# Substitution variants of a minibinder against a YdeI/OmpD-associated protein

The target is a YdeI/OmpD-associated family protein from Actinomycetota, and the sequence used may represent one domain of it. The site spans a stretch of β-strands and the neighbouring loops and helices, with a mixture of basic, polar and aromatic side chains.

Target sequence: MAGDLPTLTLADAADWDAWLAANPESPGAWLVIAKKSSTMRTPSYAETVEVALCHGWIDSQARRHDDDSYRQRYTPRRRRSPWSQTNRATAERLIAEARMRPAGLAQVEAAKADGRWEQP

Starting design, an 87-residue minibinder: MKLSEVLEKYPDEFTAPEYAFGPGEDDSIEAWPSKSGKVLLAARENGEEYWAIVPESVFEEFLEEHEDYDFEYLRQASVELIERVNQ

In silico complex, binder last:
């Protein structure tokens, strides 16, 4: 399932946003993210989560990449994916800022409809 | 025993984390697979450190079962697994 996901080395959050917009049917991607001690130019983890939520995607596992970076996996949120308190709060802020895209809004509305939004 | 002491004691077995993720120092998940078929699994929750050594098959099944979990829920599940193994 996840064995053929591309590994993306992107310069910033705008590149990640453009990739997601161009690849709505993709089953997922690994993003290379600079470790705290590295000066490598990548989007921050927090930036990648925000952009992913806007497009209805979810952060999950991460893996080692090299001495300066790790790979963060992003996939489309599946129907039964639970919503953590952190991701719910981030999504609410993004909605208030009018940054959520239709796919992201659909995921939030689905979670509200089936009770996942009210989980602890 | 602290996680750092385990890593120092077995440096040839748990050389580099294959899995390392999380938003910060107080909340993270790390896993070190080894050639012996074991995985050192560690999680930090509110700065509290949890770790256990589990068979690789247990860890792989755990990841598969939680594929749809975001980081926060995966971390909670990791702590629960560690506590179950260590009880």
């Amino acid at each position: 399932m996840a064995g053929d996901l591309p590994t993306l080395t992107l310069a910033d959050a705008a590149d990640w946003d453009a990739w997601l917009a161009a690849n709505p049917e993709s089953p997922g991607a690994w993003l290379v993210i600079a470790k705290k001690s590295s000066t490598m130019r990548t989007p921050s983890y927090a930036e990648t989560v925000e952009v992913a939520l806007c497009h209805g995607w979810i952060d999950s596992q991460a893996r080692r990449h090299d001495d300066d970076s790790y790979r963060q996996r992003y996939t489309p949120r599946r129907r039964r994916s639970p919503w953590s308190q952190t991701n719910r709060a981030t999504a609410e802020r993004l909605i208030a800022e009018a940054r959520m895209r239709p796919a992201g809004l659909a995921q939030v509305e689905a979670a509200k409809a089936d009770g996942r939004w009210e989980q602890p | 025993m602290k996680l750092s002491e385990v890593l120092e004691k077995y440096p040839d077995e748990f050389t580099a984390p294959e899995y390392a993720f999380g938003p910060g120092e107080d909340d993270s998940i790390e896993a070190w697979p080894s050639k012996s078929g074991k995985v050192l699994l560690a999680a930090r929750e509110n700065g509290e450190e949890y770790w256990a050594i589990v068979p690789e098959s247990v860890f792989e099944e755990f990841l598969e079962e939680h594929e749809d979990y975001d980081f926060e829920y995966l971390r909670q599940a990791s702590v629960e697994l560690i506590e179950r193994v260590n009880q």

All structures and binding outcomes here come from computation, not from laboratory measurement. Each variant makes one substitution in the running best and is compared with it.

## F71→M

F71→M, in the binder's third helix, makes predicted binding much stronger. The phenylalanine only grazes target Y45, D59 and S60, whereas the methionine packs against D59, Q61 and A62 and forms a backbone-to-backbone hydrogen bond with D59. Binder F21 loses its contact with target Q61. A flexible, unbranched side chain probably lets the main chain settle against the target strand. M71 is carried forward.

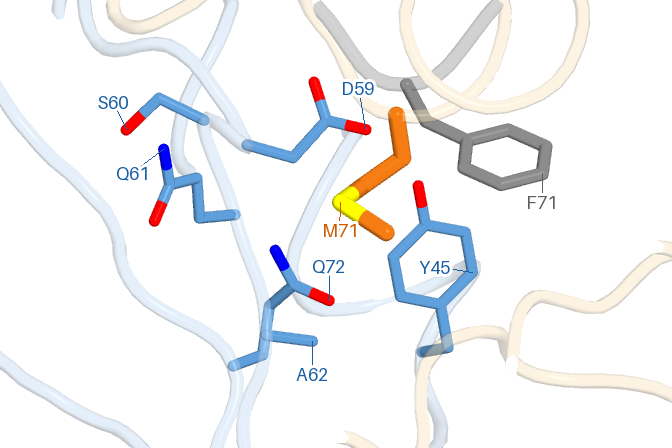
F71→M, with the old side chain in gray, the new one in orange and target residues, including D59, Q61 and A62, in blue. Throughout, dashed lines are the polar contacts of just the one model drawn; only those that persist from model to model count as bonds in the text.

## E72→Y

The predicted effect of E72→Y, in the same helix, is negative. The glutamate hydrogen-bonds to target S84 and T86, while the tyrosine only rests against T86. Neighbouring binder Y73 also loses its packing with target W83 and its hydrogen bond to the P120 backbone, which suggests that the bulky ring disturbs the local fit. E72 stays.

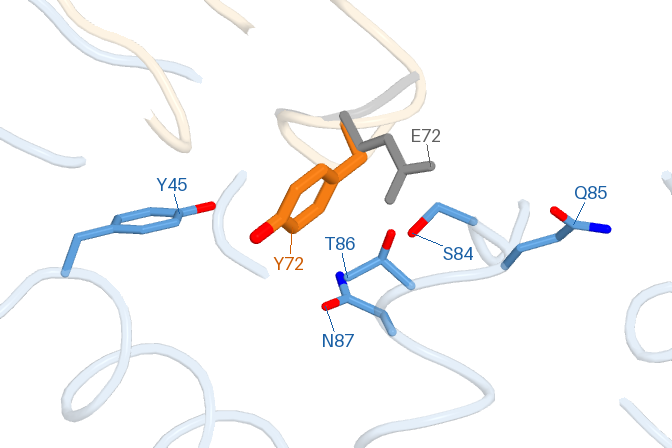
E72→Y beside target S84, T86 and N87.

## M71→K

With M71→K, the design is much less likely to bind, by the model. The methionine lies along target D59, Q61 and A62, but the lysine variant cannot be placed reliably on the target, so its contacts are unknown. One plausible cause is the cost of burying a charge where a nonpolar chain fits. The running best keeps M71.

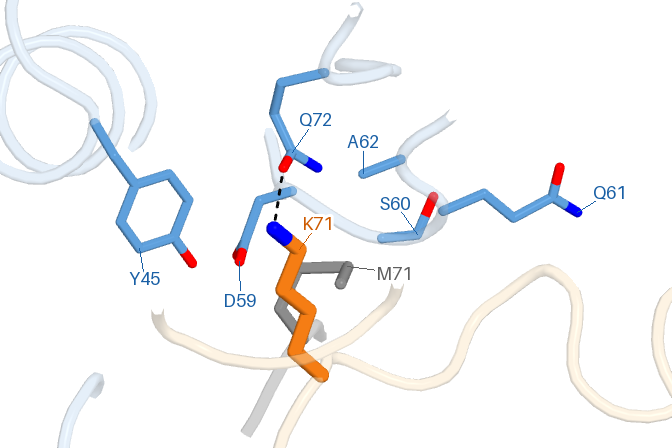
M71→K with target D59, S60, Q61 and A62.

## G22→Y

G22→Y, in the loop after the binder's first strand, has a large positive predicted effect. The glycine scarcely reaches target A62 and Y70. The tyrosine packs against target K35 and Y70, and its backbone hydrogen-bonds to Y70.

Binder F21 also gains packing with target Y45 and Y70, although binder E72 loses its hydrogen bonds to target T86. The new ring appears to fill an empty space and consolidate an aromatic patch. Y22 joins the running best.

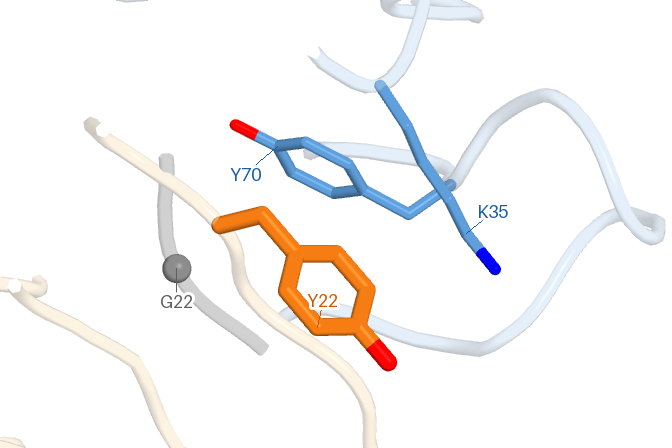
G22→Y next to target K35 and Y70.

## D68→E

Predicted binding is essentially unchanged by D68→E, in the loop before the binder's third helix. Both acids form a salt bridge with target R78 and a backbone hydrogen bond to S81. The longer glutamate adds packing with R78 and a further hydrogen bond to S81, while binder D70 loses packing with target N87. The shared interactions seem to be what matters, and D68 is retained.

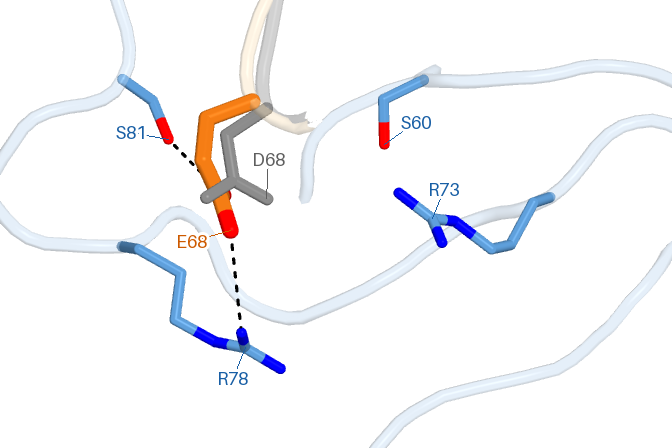
D68→E near target R73, R78 and S81.

## F21→Y

F21→Y, in the binder's first strand, weakens predicted binding. The phenylalanine touches target Y45, A62 and Y70. The tyrosine keeps the Y45 contact and adds a hydrogen bond to it, but leaves A62 and Y70. That bond, even with a new salt bridge from binder E25 to target K36, apparently does not repay the lost packing. F21 stays.

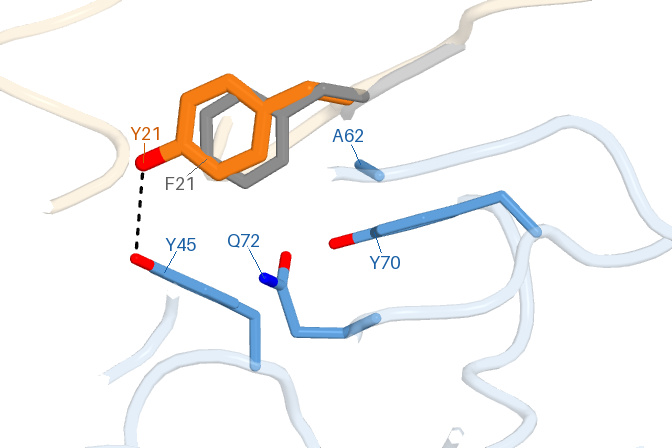
F21→Y among target Y45, A62 and Y70.

## E72→N

The predicted effect of E72→N is neutral. In this running best, the glutamate packs against target S84 and T86 without hydrogen-bonding to them, and the asparagine touches only T86. Neither the charge nor the S84 contact seems essential here, consistent with bulk being the difficulty for tyrosine. The substitution is not kept.

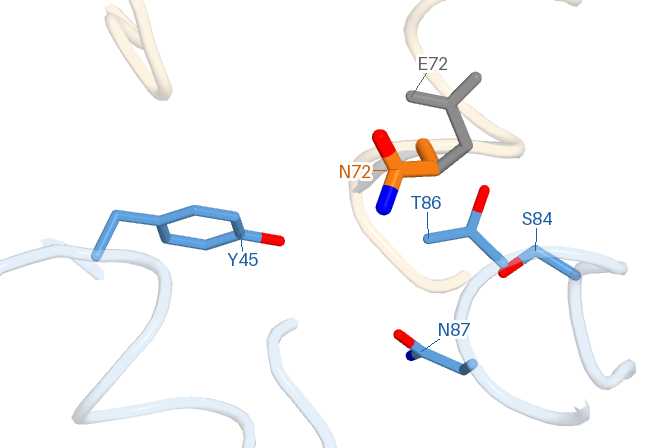
E72→N alongside target S84, T86 and N87.

## Y22→F

Y22→F leaves the design less likely to bind, by the model. The phenylalanine still packs against target K35 and Y70, but the backbone hydrogen bond to Y70 disappears. Binder E25 gains a salt bridge with target K36. Because the lost bond comes from the binder's main chain, the hydroxyl may act indirectly, by helping to position the loop. Y22 remains.

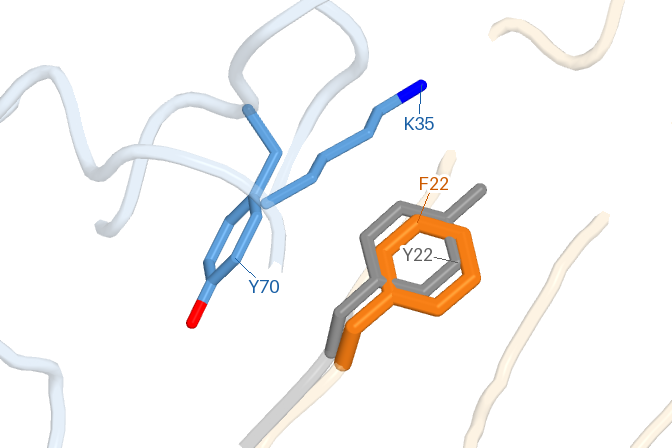
Y22→F with target K35 and Y70.

## M71→L

Predicted binding is much weaker with M71→L. The leucine preserves the backbone pairing with target D59 and the packing along D59, S60 and Q61, but it touches Y45 in place of A62 and Q72. Binder Y22 also loses its backbone hydrogen bond to target Y70. Hydrophobicity alone thus seems insufficient, and the branched leucine probably cannot follow the path that methionine takes. M71 is retained.

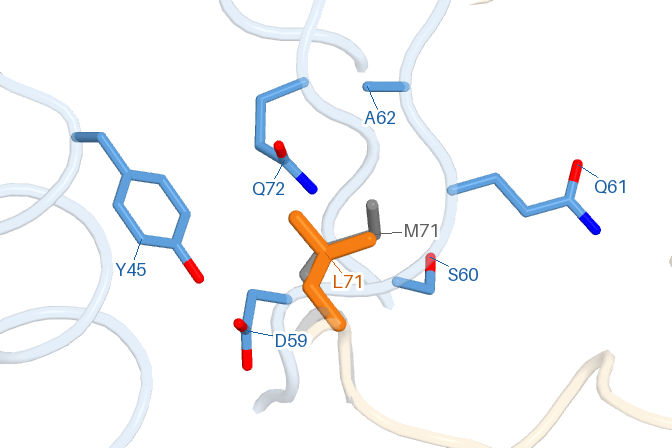
M71→L amid target Y45, D59, A62 and Q72.

## E18→P

E18→P, in the binder's first strand, has a large negative predicted effect. The glutamate's backbone hydrogen-bonds to the backbone of target R64, whereas the proline makes no lasting contact. Further along, binder F21 loses target Y45, and binder Y22 loses its K35 packing and its hydrogen bond to target Y70. Proline lacks an amide hydrogen and restricts the main chain, so it likely disrupts the strand pairing that aligns these residues. E18 stays.

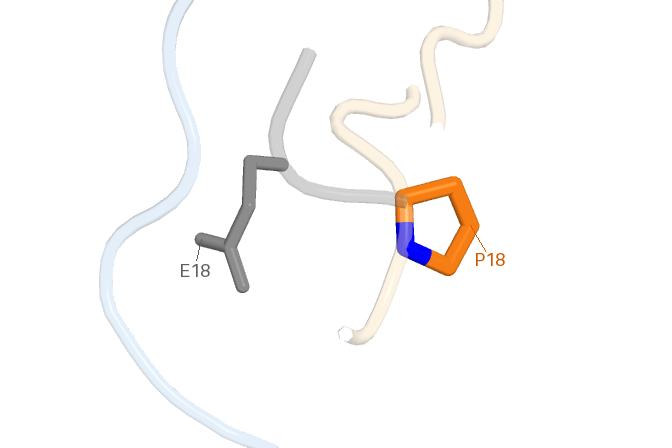
E18→P with the old binder overlaid on the new pose and no target residue near enough to draw.

## Y19→F

By the model, Y19→F makes the design less likely to bind. The tyrosine, also in the first strand, hydrogen-bonds to target Q61 and lies against Q61, A62 and R63. The phenylalanine retains only A62, and binder M71 loses its own contact with that residue. The hydroxyl may hold the ring across the target strand. The running best keeps Y19.

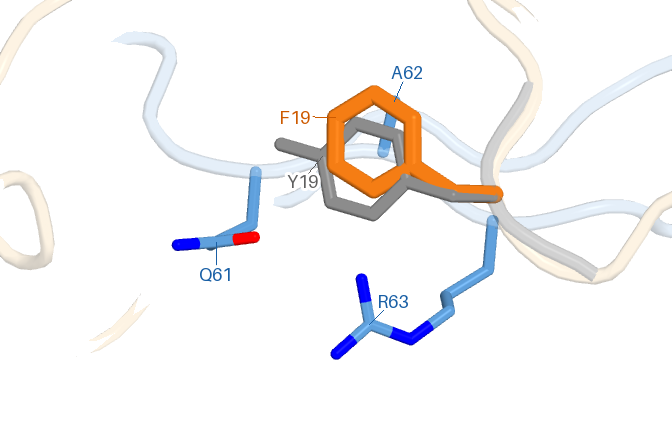
Y19→F beside target Q61, A62 and R63.

## A20→E

A20→E, in the binder's first strand, strengthens predicted binding. Like the alanine, the glutamate packs against target R64, and it adds a salt bridge with target K35. Binder E25 also gains a salt bridge with target K36, while binder D70 loses packing with target N87. Charge complementarity with this basic patch is the likely benefit. E20 is carried forward.

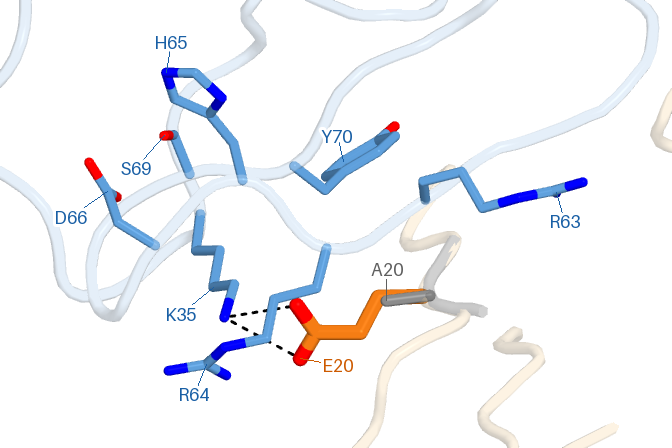
A20→E near target K35, R64 and Y70.

## F21→Y in the E20 background

With binder E20 present, F21→Y leaves predicted binding about the same. The tyrosine again hydrogen-bonds to target Y45 and gives up Y70, but this time it keeps A62. The retained packing may explain why the earlier penalty is absent, so the cost of a substitution seems to depend on its neighbours. F21 remains in the running best.

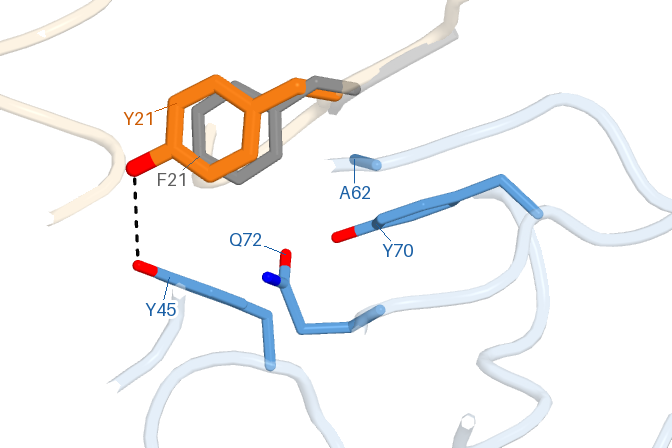
F21→Y with target Y45, A62, Y70 and Q72.

## D70→L

The predicted effect of D70→L, just before the binder's third helix, is strongly negative. The aspartate hydrogen-bonds to target N87 and to both the side chain and backbone of target S84. The leucine keeps only the packing against target I58. Binder D68 and Y69 also lose their contacts with target S81 and P82, respectively.

Although the aspartate sits close to the like-charged target D59, its hydrogen bonds appear to outweigh any repulsion and to anchor the loop. D70 stays.

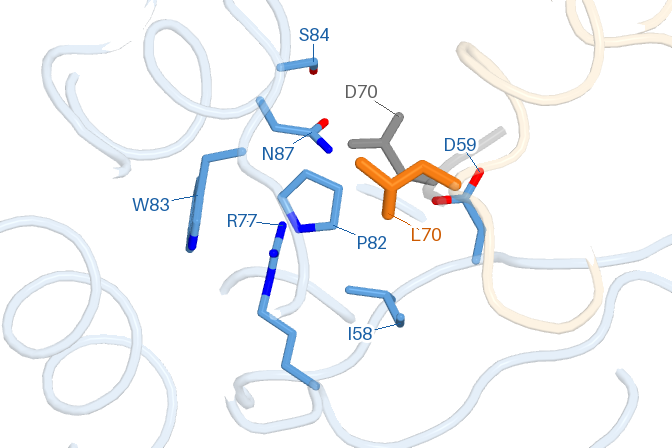
D70→L among target I58, D59, S84 and N87.

## E20→Y

E20→Y makes the design much less likely to bind, by the model. The tyrosine replaces the salt bridge to target K35 with a hydrogen bond and packs against target Y70 as well as R64. Meanwhile, binder F21 loses target A62 and Y70, and binder Y22 loses target K35. Besides removing the charge, the added ring probably competes for a surface that its neighbours already occupy. E20 is retained.

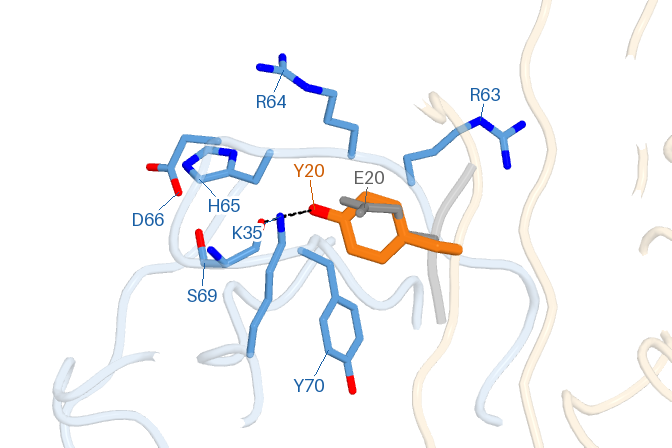
E20→Y next to target K35, R64 and Y70.

## E72→N in the E20 background

With binder E20 present, E72→N again has no appreciable predicted effect. The asparagine keeps the contact with target T86 and loses S84. Binder Y73 loses its hydrogen bond to the target P120 backbone, while binder D70 regains packing with target N87, and these changes may be minor or offsetting. The running best is unchanged.

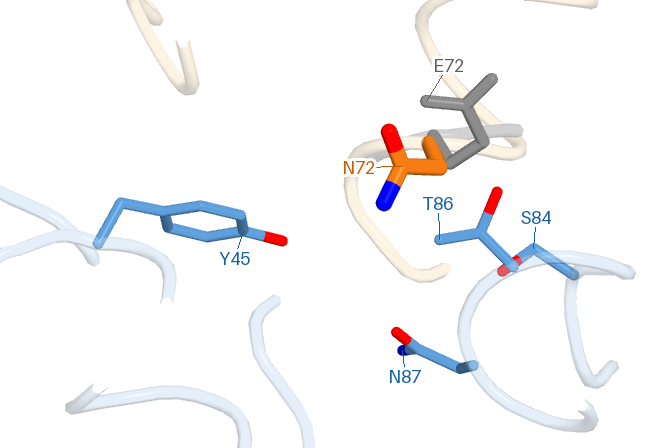
E72→N near target Y45, S84, T86 and N87.

## E25→K

E25→K, in the loop after the binder's first strand, leaves the design about as likely to bind, by the model. The glutamate packs against target K36 and forms a salt bridge with it, whereas the lysine only brushes it. The contacts do not explain why this charge reversal is tolerated, though salt bridges between flexible loops often contribute little. E25 stays.

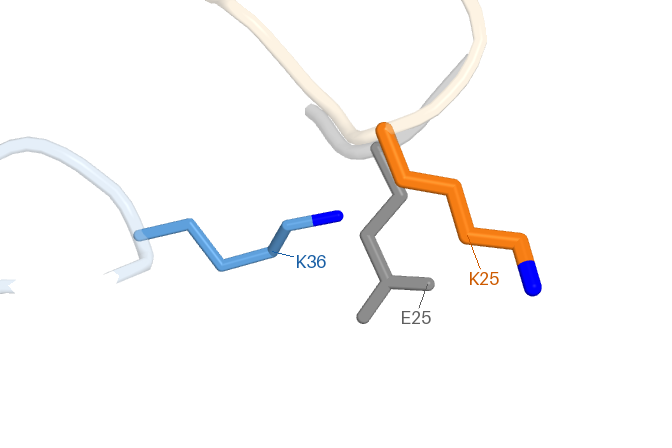
E25→K beside target K36.

## A20→E/G22→Y/F71→M

The best design overall carries A20→E/G22→Y/F71→M. Its predicted binding is much stronger than that of the starting design, and its interface is modelled with confidence.

Final sequence: MKLSEVLEKYPDEFTAPEYEFYPGEDDSIEAWPSKSGKVLLAARENGEEYWAIVPESVFEEFLEEHEDYDMEYLRQASVELIERVNQ

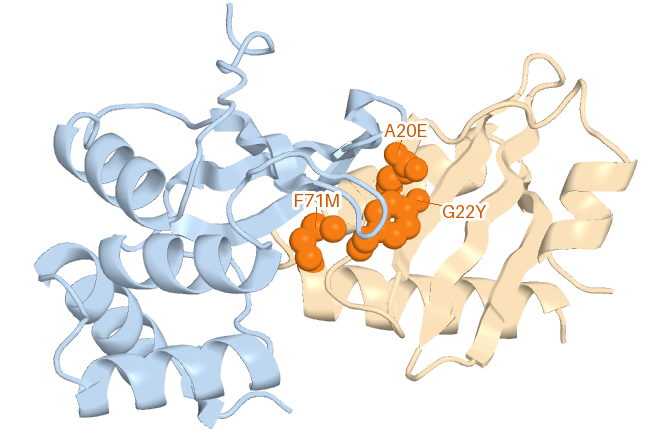
The final complex, with the target in pale blue, the binder in pale orange and the side chains from A20→E/G22→Y/F71→M as orange spheres.

## What the predictions favor against this target

Two binder segments carry the modelled interface. In the first, the predictions favor a residue at position 18 whose backbone can pair with target R64, a tyrosine at 19 along the same target strand, and an acid at 20 facing target K35. They then favor phenylalanine at 21 and tyrosine at 22, which together cover target K35, Y45, A62 and Y70. Tyrosine at 21 is at best neutral.

In the second segment, they favor aspartate at binder position 70, hydrogen-bonded to target S84 and N87, and the flexible, uncharged, unbranched methionine at 71, lying along target D59 to A62. Either acid serves at 68 opposite target R78. Binder Y73 covers target P82, W83 and S84, though no variant tests it directly. Binder positions 25 and 72 are more permissive, accepting lysine and asparagine, respectively.

In the binder, the predictions disfavor proline at 18, removal of the hydroxyl at 19 or 22, a bulky tyrosine at 20 or 72, nonpolar leucine at 70, and charged lysine, branched leucine or rigid phenylalanine at 71.